Student: The binder covers a largely helical patch on a response regulator receiver domain-containing protein from Pseudoxanthomonas indica. What makes a design suit that surface?

The target sequence is MMMTKHEPATQARLLLVEDDAALAEVTTDLLRSFGHAVVHANSVRKALELARSREFDLAVLDVNVDNHLVFPVARKLGIAGVPFMFMSGTPGTAVPSEFRGRPFLFKPYRPRDMLRTLSTLTLKAG

The starting 64-residue minibinder is MPSEKTRREIIRETETLKAQMEFYGEILELLLEAGASRETIEDIKARARERVREFERSIRRKLA

Predicted structure:
């Protein structure tokens, strides 16, 4: 099917939950360049709505989003079997024990470390 | 002569800018490795330049 090879349906669909608009734009550009179809949510409420209404292959979750903790989103994704990682700018935020073993990066993170972590998640998605 | 509070704010903003420029540099390196379009590369460069301009405006306001 030569006429449809640009359709994003064949790309891995990634949920990015991030309230910093500039960071979200740059991160989206990077992730798209590495083959992801990025859907961005700037709040926990929007992320929950997206998680209920769409299927995702993986997710990148900022722990503190617009003054709310992202863990309800993480729980929803966990029930759905979606691999994900956390990113946090706030040292000392307690991560619920149910998410022990999920990858976690502190800001300012290295973009290469994020990509490496995502690669590990896609190898373990099963 | 800026206050001590203002000096500390400038130092913090300067360290923040340094970290952001390192982040943009690594983003650009990775985008080149991925074969990203020239347009995407130039967009990221423009964002980095605008961030520097924002920093410069902020410093000027603090020293005015």
């Amino acid at each position: 099917m030569m006429m449809t090879k640009h359709e994003p349906a064949t790309q891995a669909r990634l949920l990015l939950v991030e309230d910093d608009a500039a960071l979200a734009e740059v991160t989206t550009d990077l992730l798209r360049s590495f083959g992801h179809a990025v859907v961005h949510a700037n709040s926990v409420r929007k992320a929950l709505e997206l998680a209920r209404s769409r299927e995702f292959d993986l997710a990148v979750l900022d722990v503190n989003v617009d003054n709310h903790l992202v863990f309800p989103v993480a729980r929803k994704l966990g029930i759905a079997g979606v691999p994900f990682m956390f990113m946090s700018g706030t040292p000392g935020t307690a991560v619920p024990s149910e998410f022990r073993g999920r990858p976690f990066l502190f800001k300012p993170y290295r973009p290469r470390d994020m990509l490496r972590t995502l690669s590990t998640l896609t190898l373990k998605a099963g | 002569m800026p206050s001590e509070k203002t000096r500390r704010e400038i130092i913090r903003e300067t360290e923040t800018l340094k970290a952001q420029m390192e982040f943009y540099g690594e983003i650009l390196e990775l985008l080149l490795e991925a074969g990203a379009s020239r347009e995407t590369i130039e967009d990221i460069k423009a964002r980095a330049r605008e961030r520097v301009r924002e920093f410069e405006r902020s410093i000027r306001r603090k020293l005015a």

Tutor: The patch has hydrophobic residues, including target V26, L30, F34 and P111, alongside acidic E25 and D29 and basic R110 and R112. All structures and effects of substitutions here are computed predictions, not measurements. Each step modifies the baseline, the best design so far.

Student: Binder E26 pairs with target R110, touches P111 and hydrogen-bonds to the R112 backbone. Is binding lost with E26D?

Tutor: No, it's predicted to be preserved. The shorter aspartate gives up the hydrogen bond but keeps the salt bridge and P111 contact, which may suffice. The baseline stays.

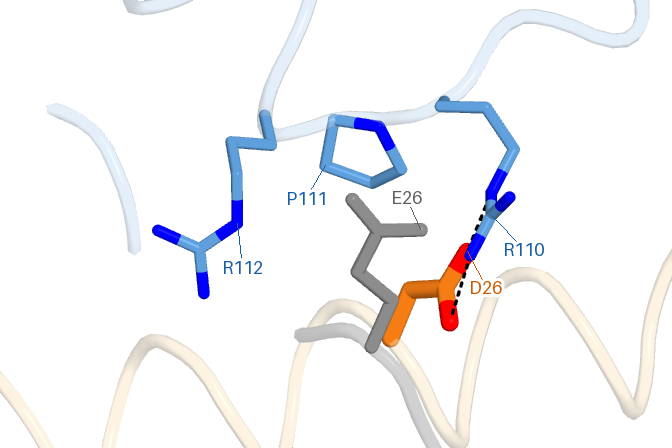
E26D beside target R110, P111 and R112, with the old side chain gray, the new one orange and target residues blue. Here and below, any dashes link polar atoms that lie close in one sampled model; the text follows the consensus of the predictions, so the two can differ.

Student: Binder A34 rests against target S33 and F34. Does the A34G variant hold on as well?

Tutor: No, it's expected to hold on less well, so alanine stays. No reliable pose emerges; glycine may remove useful packing or loosen the helix.

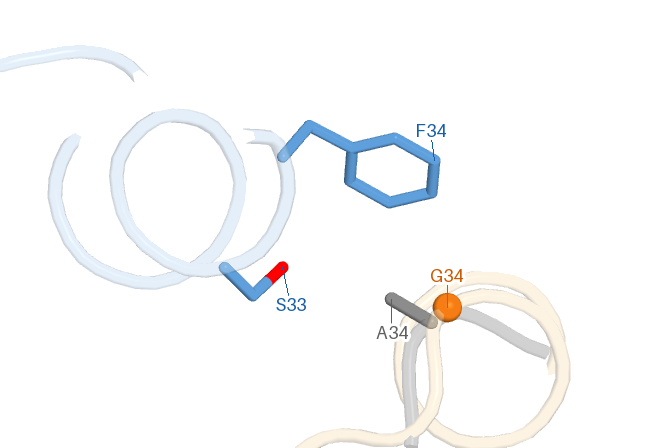
A34G with target S33 and F34.

Student: In the binder's second helix, I44 touches target V26 and D29. Is I44V favourable?

Tutor: Yes, favourable in the prediction, and it enters the baseline. Valine keeps only the V26 contact. Binder R47 gains target A22 and V26, while binder I27 leaves V26, so the smaller side chain may let its neighbours settle differently.

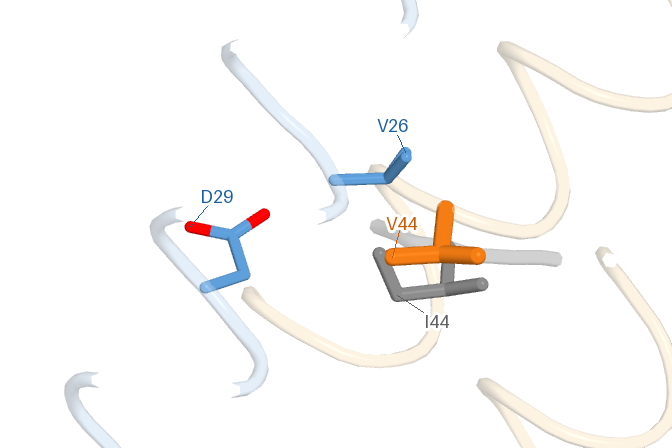
I44V with target V26 and D29.

Student: Binder E29 pairs with target R112, and A36, in the binder's loop, grazes target S33. Any penalty from E29Q with A36L?

Tutor: None; it's a large predicted bonus, and both carry forward. Q29 has no lasting contact, but L36 meets target F34. The binder shifts, bringing its Q20 against target A22 and V26. Leucine covering an aromatic ring is a plausible reason, though this step isolates neither substitution.

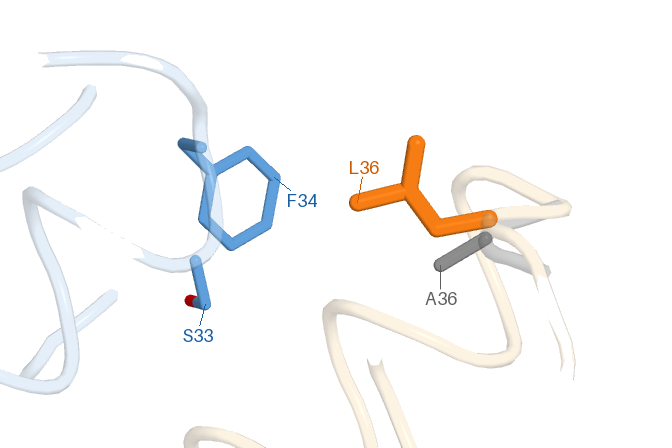
A36L with target S33 and F34, the old binder overlaid on the new pose.

Student: Binder F23 nestles among target V26, T27, L30, Y109 and P111. Binder I27 touches target L30 and P111, and binder E33 pairs with target R112. Which way would F23V, I27L and E33D move binding?

Tutor: Sharply downward, by prediction, so the baseline stands. The variant can't be placed reliably. Valine may underfill the ring's space and aspartate may fall short of R112, but their effects can't be separated.

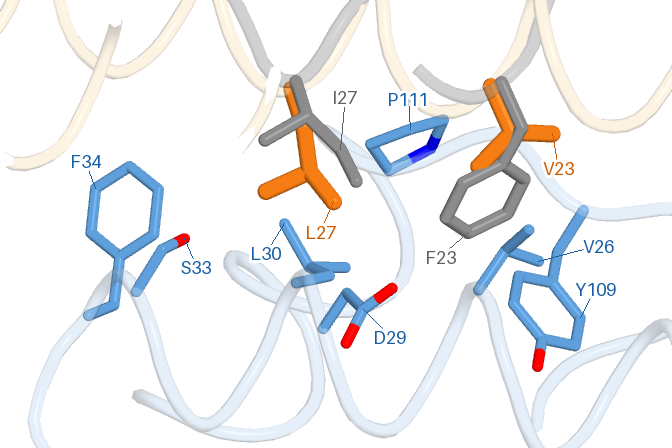
F23V and I27L overlaid on the earlier pose, near target V26, L30, Y109 and P111.

Student: Binder T16 skims target A22, while binder E26 and E33 pair with target R110 and R112. Does the variant with T16H, E26D and E33F outperform the baseline?

Tutor: No, it's predicted to underperform badly and is dropped, with no dependable pose. E26D alone is tolerated in the starting design, so suspicion leans toward the lost charge at 33 or the bulkier histidine.

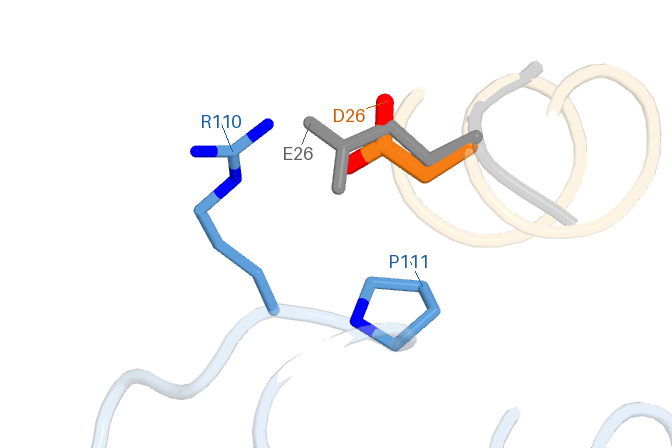
E26D overlaid on the earlier pose, with target R110 and P111.

Student: The next step changes only binder E33, the partner of target R112. Is binding lost with E33P?

Tutor: Yes, predicted binding declines steeply, and glutamate stays. Proline makes no stable contact, binder L36 leaves target F34, and binder R47 loses a salt bridge to target D29. Proline probably distorts the helix as well as removing the charge.

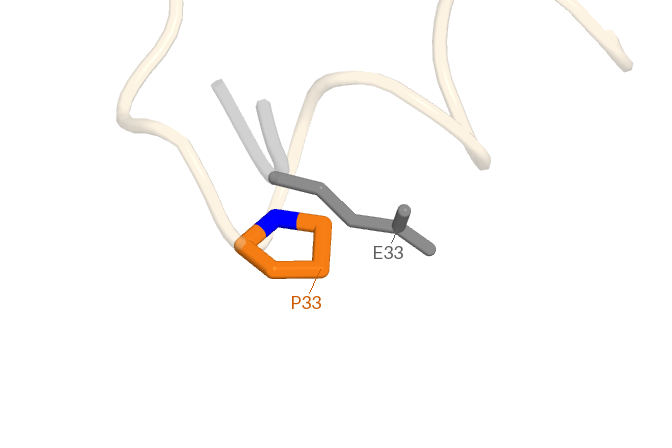
E33P, with the old binder overlaid on the new pose and no target residue near enough to draw.

Student: Binder L30 lies against target F34, P111 and R112, and binder L31 against target S33 and F34. Does the variant with L30M and L31F hold on as well?

Tutor: No, its computed hold is far weaker, so both leucines stay. Its placement is uncertain, but the longer methionine and bulkier ring may fit poorly around target F34.

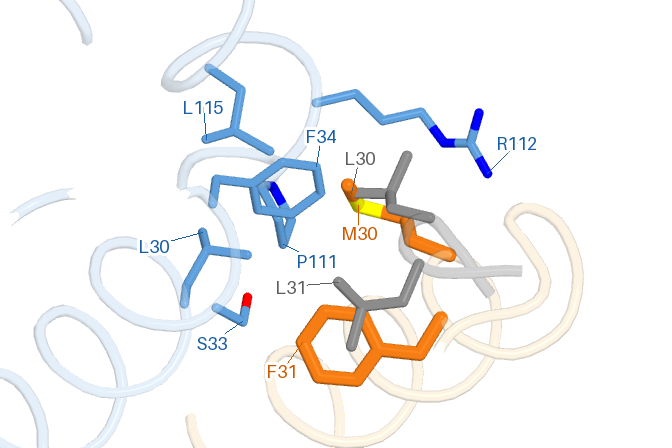
L30M and L31F near target S33, F34, P111 and R112.

Student: Binder Y24 touches target V26 and hydrogen-bonds to D29, while binder T40 meets target S33. Are Y24R and T40P favourable together?

Tutor: No, they're predicted to be very unfavourable, and neither is kept. Without a trustworthy pose, I can only suggest the lost aromatic packing, a proline disturbing the second helix, or both.

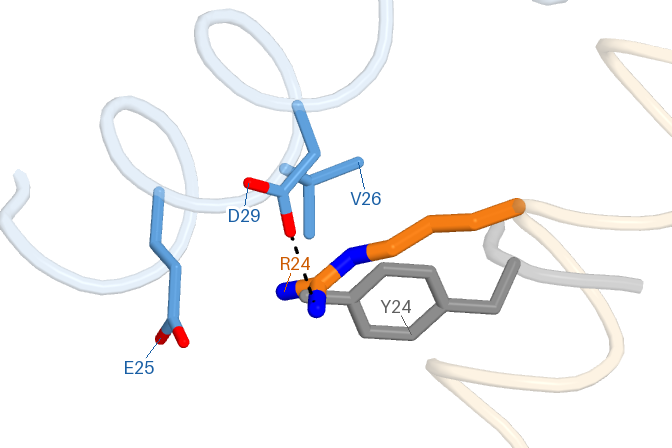
Y24R with target E25, V26 and D29.

Student: Binder V44 now only brushes target S33. Any penalty from going back with V44I?

Tutor: Yes, a large predicted penalty, so the baseline keeps valine. Isoleucine reaches target D29, but binder R51 loses its salt bridge to target E25. That loss may matter, though the contacts hardly explain so large a drop.

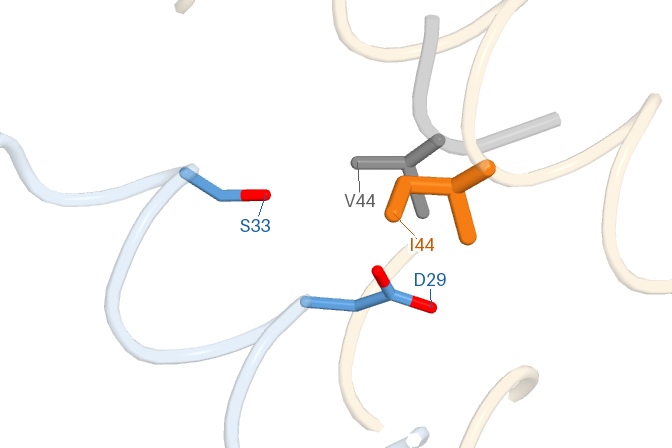
V44I with target D29 and S33.

Student: Binder I27 touches target L30 and P111, binder L36 covers target F34, and binder R53 has no regular partner. In what direction would I27M, L36A and R53E move binding?

Tutor: Far downward in the prediction, and none is kept. M27 adds target V26, A36 merely grazes S33, and E53 stays unengaged. The binder shifts and its Q20 loses target A22 and V26. Those contacts arrive with L36 and leave with it, suggesting that leucine helps set the pose, although other substitutions accompany it both times.

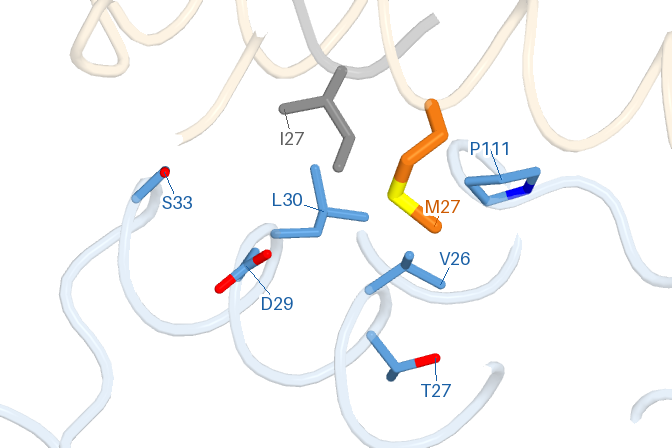
I27M near target V26, L30 and P111.

Student: Binder F23 and L30 flank target P111, and binder E33 pairs with target R112. Does the variant with F23V, L30N and E33F outperform the baseline?

Tutor: No, it's modelled as far weaker and is discarded. No convincing pose appears, perhaps because two hydrophobic anchors and a salt bridge are disturbed at once.

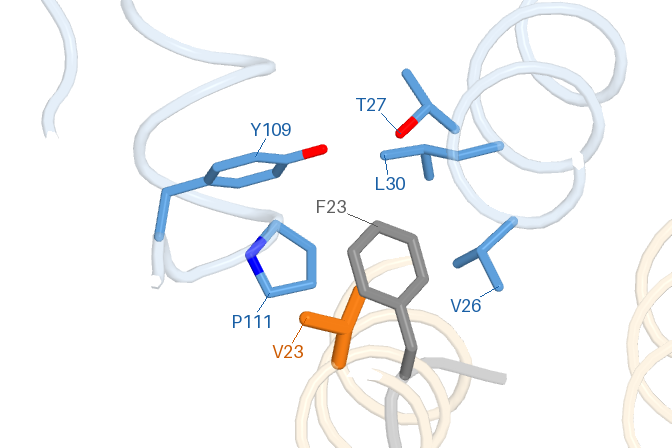
F23V with target V26, T27, L30, Y109 and P111.

Student: Binder Q29 has no lasting contact, V44 brushes target S33, and binder E54 sits near the like-charged target E25. Is binding lost with Q29E, V44I and E54R?

Tutor: No, a gain is predicted, and all three enter the baseline. E29 stays unengaged, and I44 touches target D29 and S33. R54 pairs with target E25, while binder R47 loses its own bridge to E25. Turning repulsion into attraction is an appealing explanation, since V44I alone hurts the same baseline, but E54R isn't isolated.

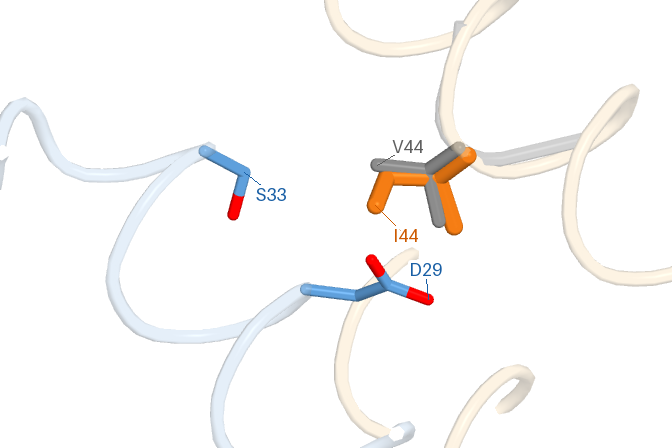
V44I with target D29 and S33.

Student: Binder F23 sits in the hydrophobic patch, and binder E26 and E33 pair with target R110 and R112. Does the variant with F23N, E26H and E33S hold on as well?

Tutor: No, it's expected to hold on far less well, and the baseline stands. Its position is unresolved; losing the ring and both acids probably costs packing and charge attraction together.

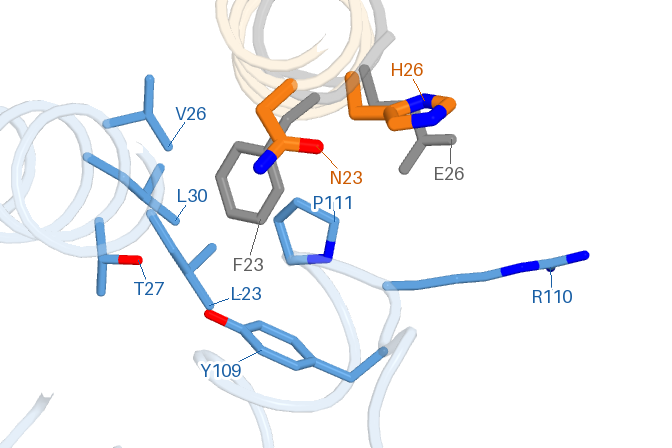
F23N and E26H near target V26, L30, Y109, R110 and P111.

Student: Binder E26 meets target R110 and P111, and binder R54 pairs with target E25. Is E26D with R54W favourable?

Tutor: No, the prediction is unfavourable, so neither stays. D26 touches P111 but this time misses the salt bridge, and tryptophan finds no steady partner. Either lost charge pair could contribute.

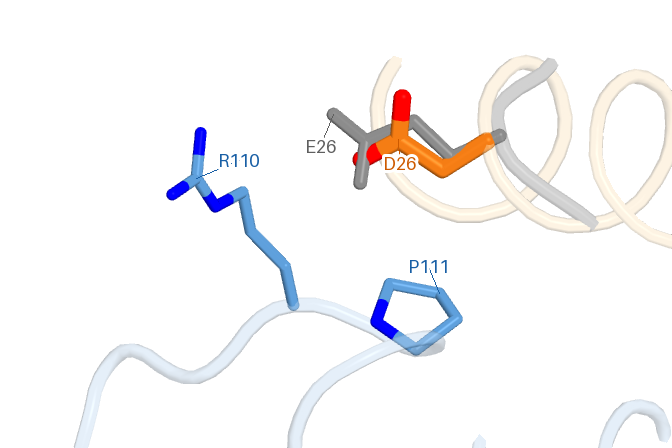
E26D with target R110 and P111.

Student: Binder Q20 hydrogen-bonds to target E25 and the A22 backbone, while binder E26 and R51 pair with target R110 and E25. Any penalty from Q20R, E26L and R51K?

Tutor: Yes, a heavy computed penalty, leaving the baseline unchanged. There's no reliable pose to inspect. Lysine keeps its position's charge, but leucine can't form a salt bridge, and arginine may not fit where glutamine does.

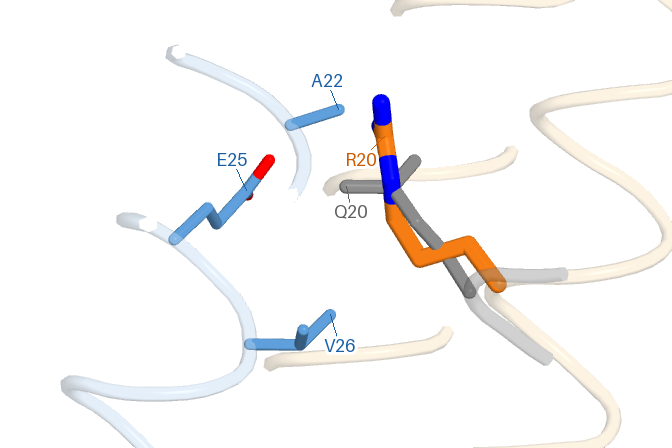
Q20R overlaid on the earlier pose, with target A22, E25 and V26.

Student: Binder Y24 still lies on target V26 and hydrogen-bonds to D29. Which way would Y24R alone move binding?

Tutor: Steeply downward, as modelled, so tyrosine stays. Arginine might seem suited to the nearby acid, yet no clear pose results. The site probably needs tyrosine's combination of a flat ring and a hydroxyl.

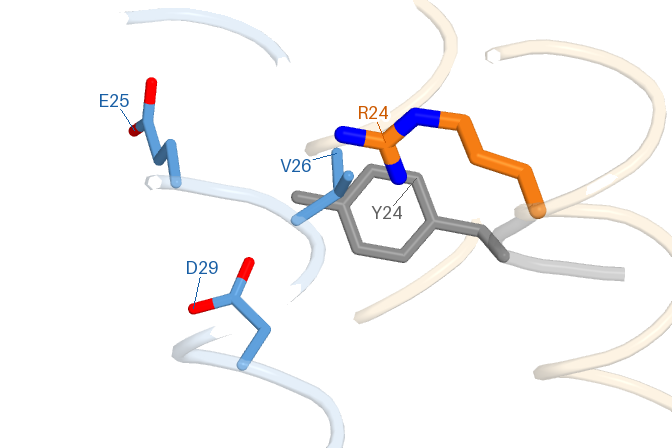
Y24R with target E25, V26 and D29.

Student: Binder F23 spans the patch from target V26 to Y109, and binder L30 touches target F34, P111 and R112. Does the variant with F23M and L30E outperform the baseline?

Tutor: No, it's predicted to underperform greatly and is dropped. In a shifted pose, M23 touches only target L23 and V26. E30 lies along target R110, P111 and R112, hydrogen-bonding to the R112 backbone, while binder E26 loses R110 and P111. The new polar contacts apparently can't replace what is lost.

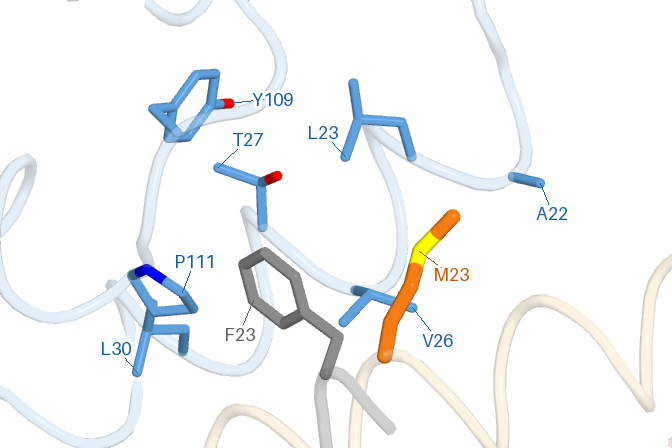
F23M near target L23, V26, L30, Y109 and P111.

Student: Which design is best overall?

Tutor: The one produced by Q29E, V44I and E54R. With positions 29 and 44 restored, it differs from the start only by A36L and E54R. Its predicted binding is far better, and its interface is modelled with confidence.

Its sequence is MPSEKTRREIIRETETLKAQMEFYGEILELLLEAGLSRETIEDIKARARERVRRFERSIRRKLA

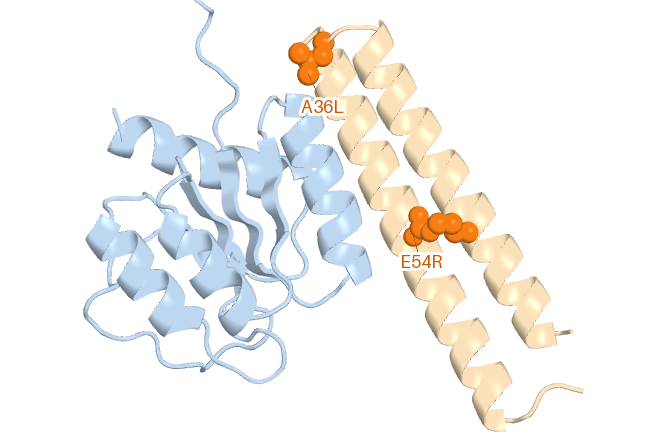
The final complex, with the target pale blue, the binder pale orange and side chains that differ from the start as orange spheres.

Student: So what does this target want from a binder?

Tutor: The predictions favour a hydrophobic centre: aromatic F23 and aliphatic I27 and L30 on the binder around target P111, with binder L31 and L36 covering target F34. Binder Y24 supplies both a ring and a hydrogen bond, and A34 does better than glycine.

Around that centre they favour complementary polar groups: binder E26 and E33 facing target R110 and R112, binder R47 facing target D29, and binder Q20, R51 and R54 facing target E25. Whether valine or isoleucine suits binder position 44 depends on its surroundings.

Much of this rests on combined substitutions, but the predictions argue against shrinking the hydrophobic anchors or making them polar, crowding target F34, putting proline in the helices, and giving up the charge pairs at the rim.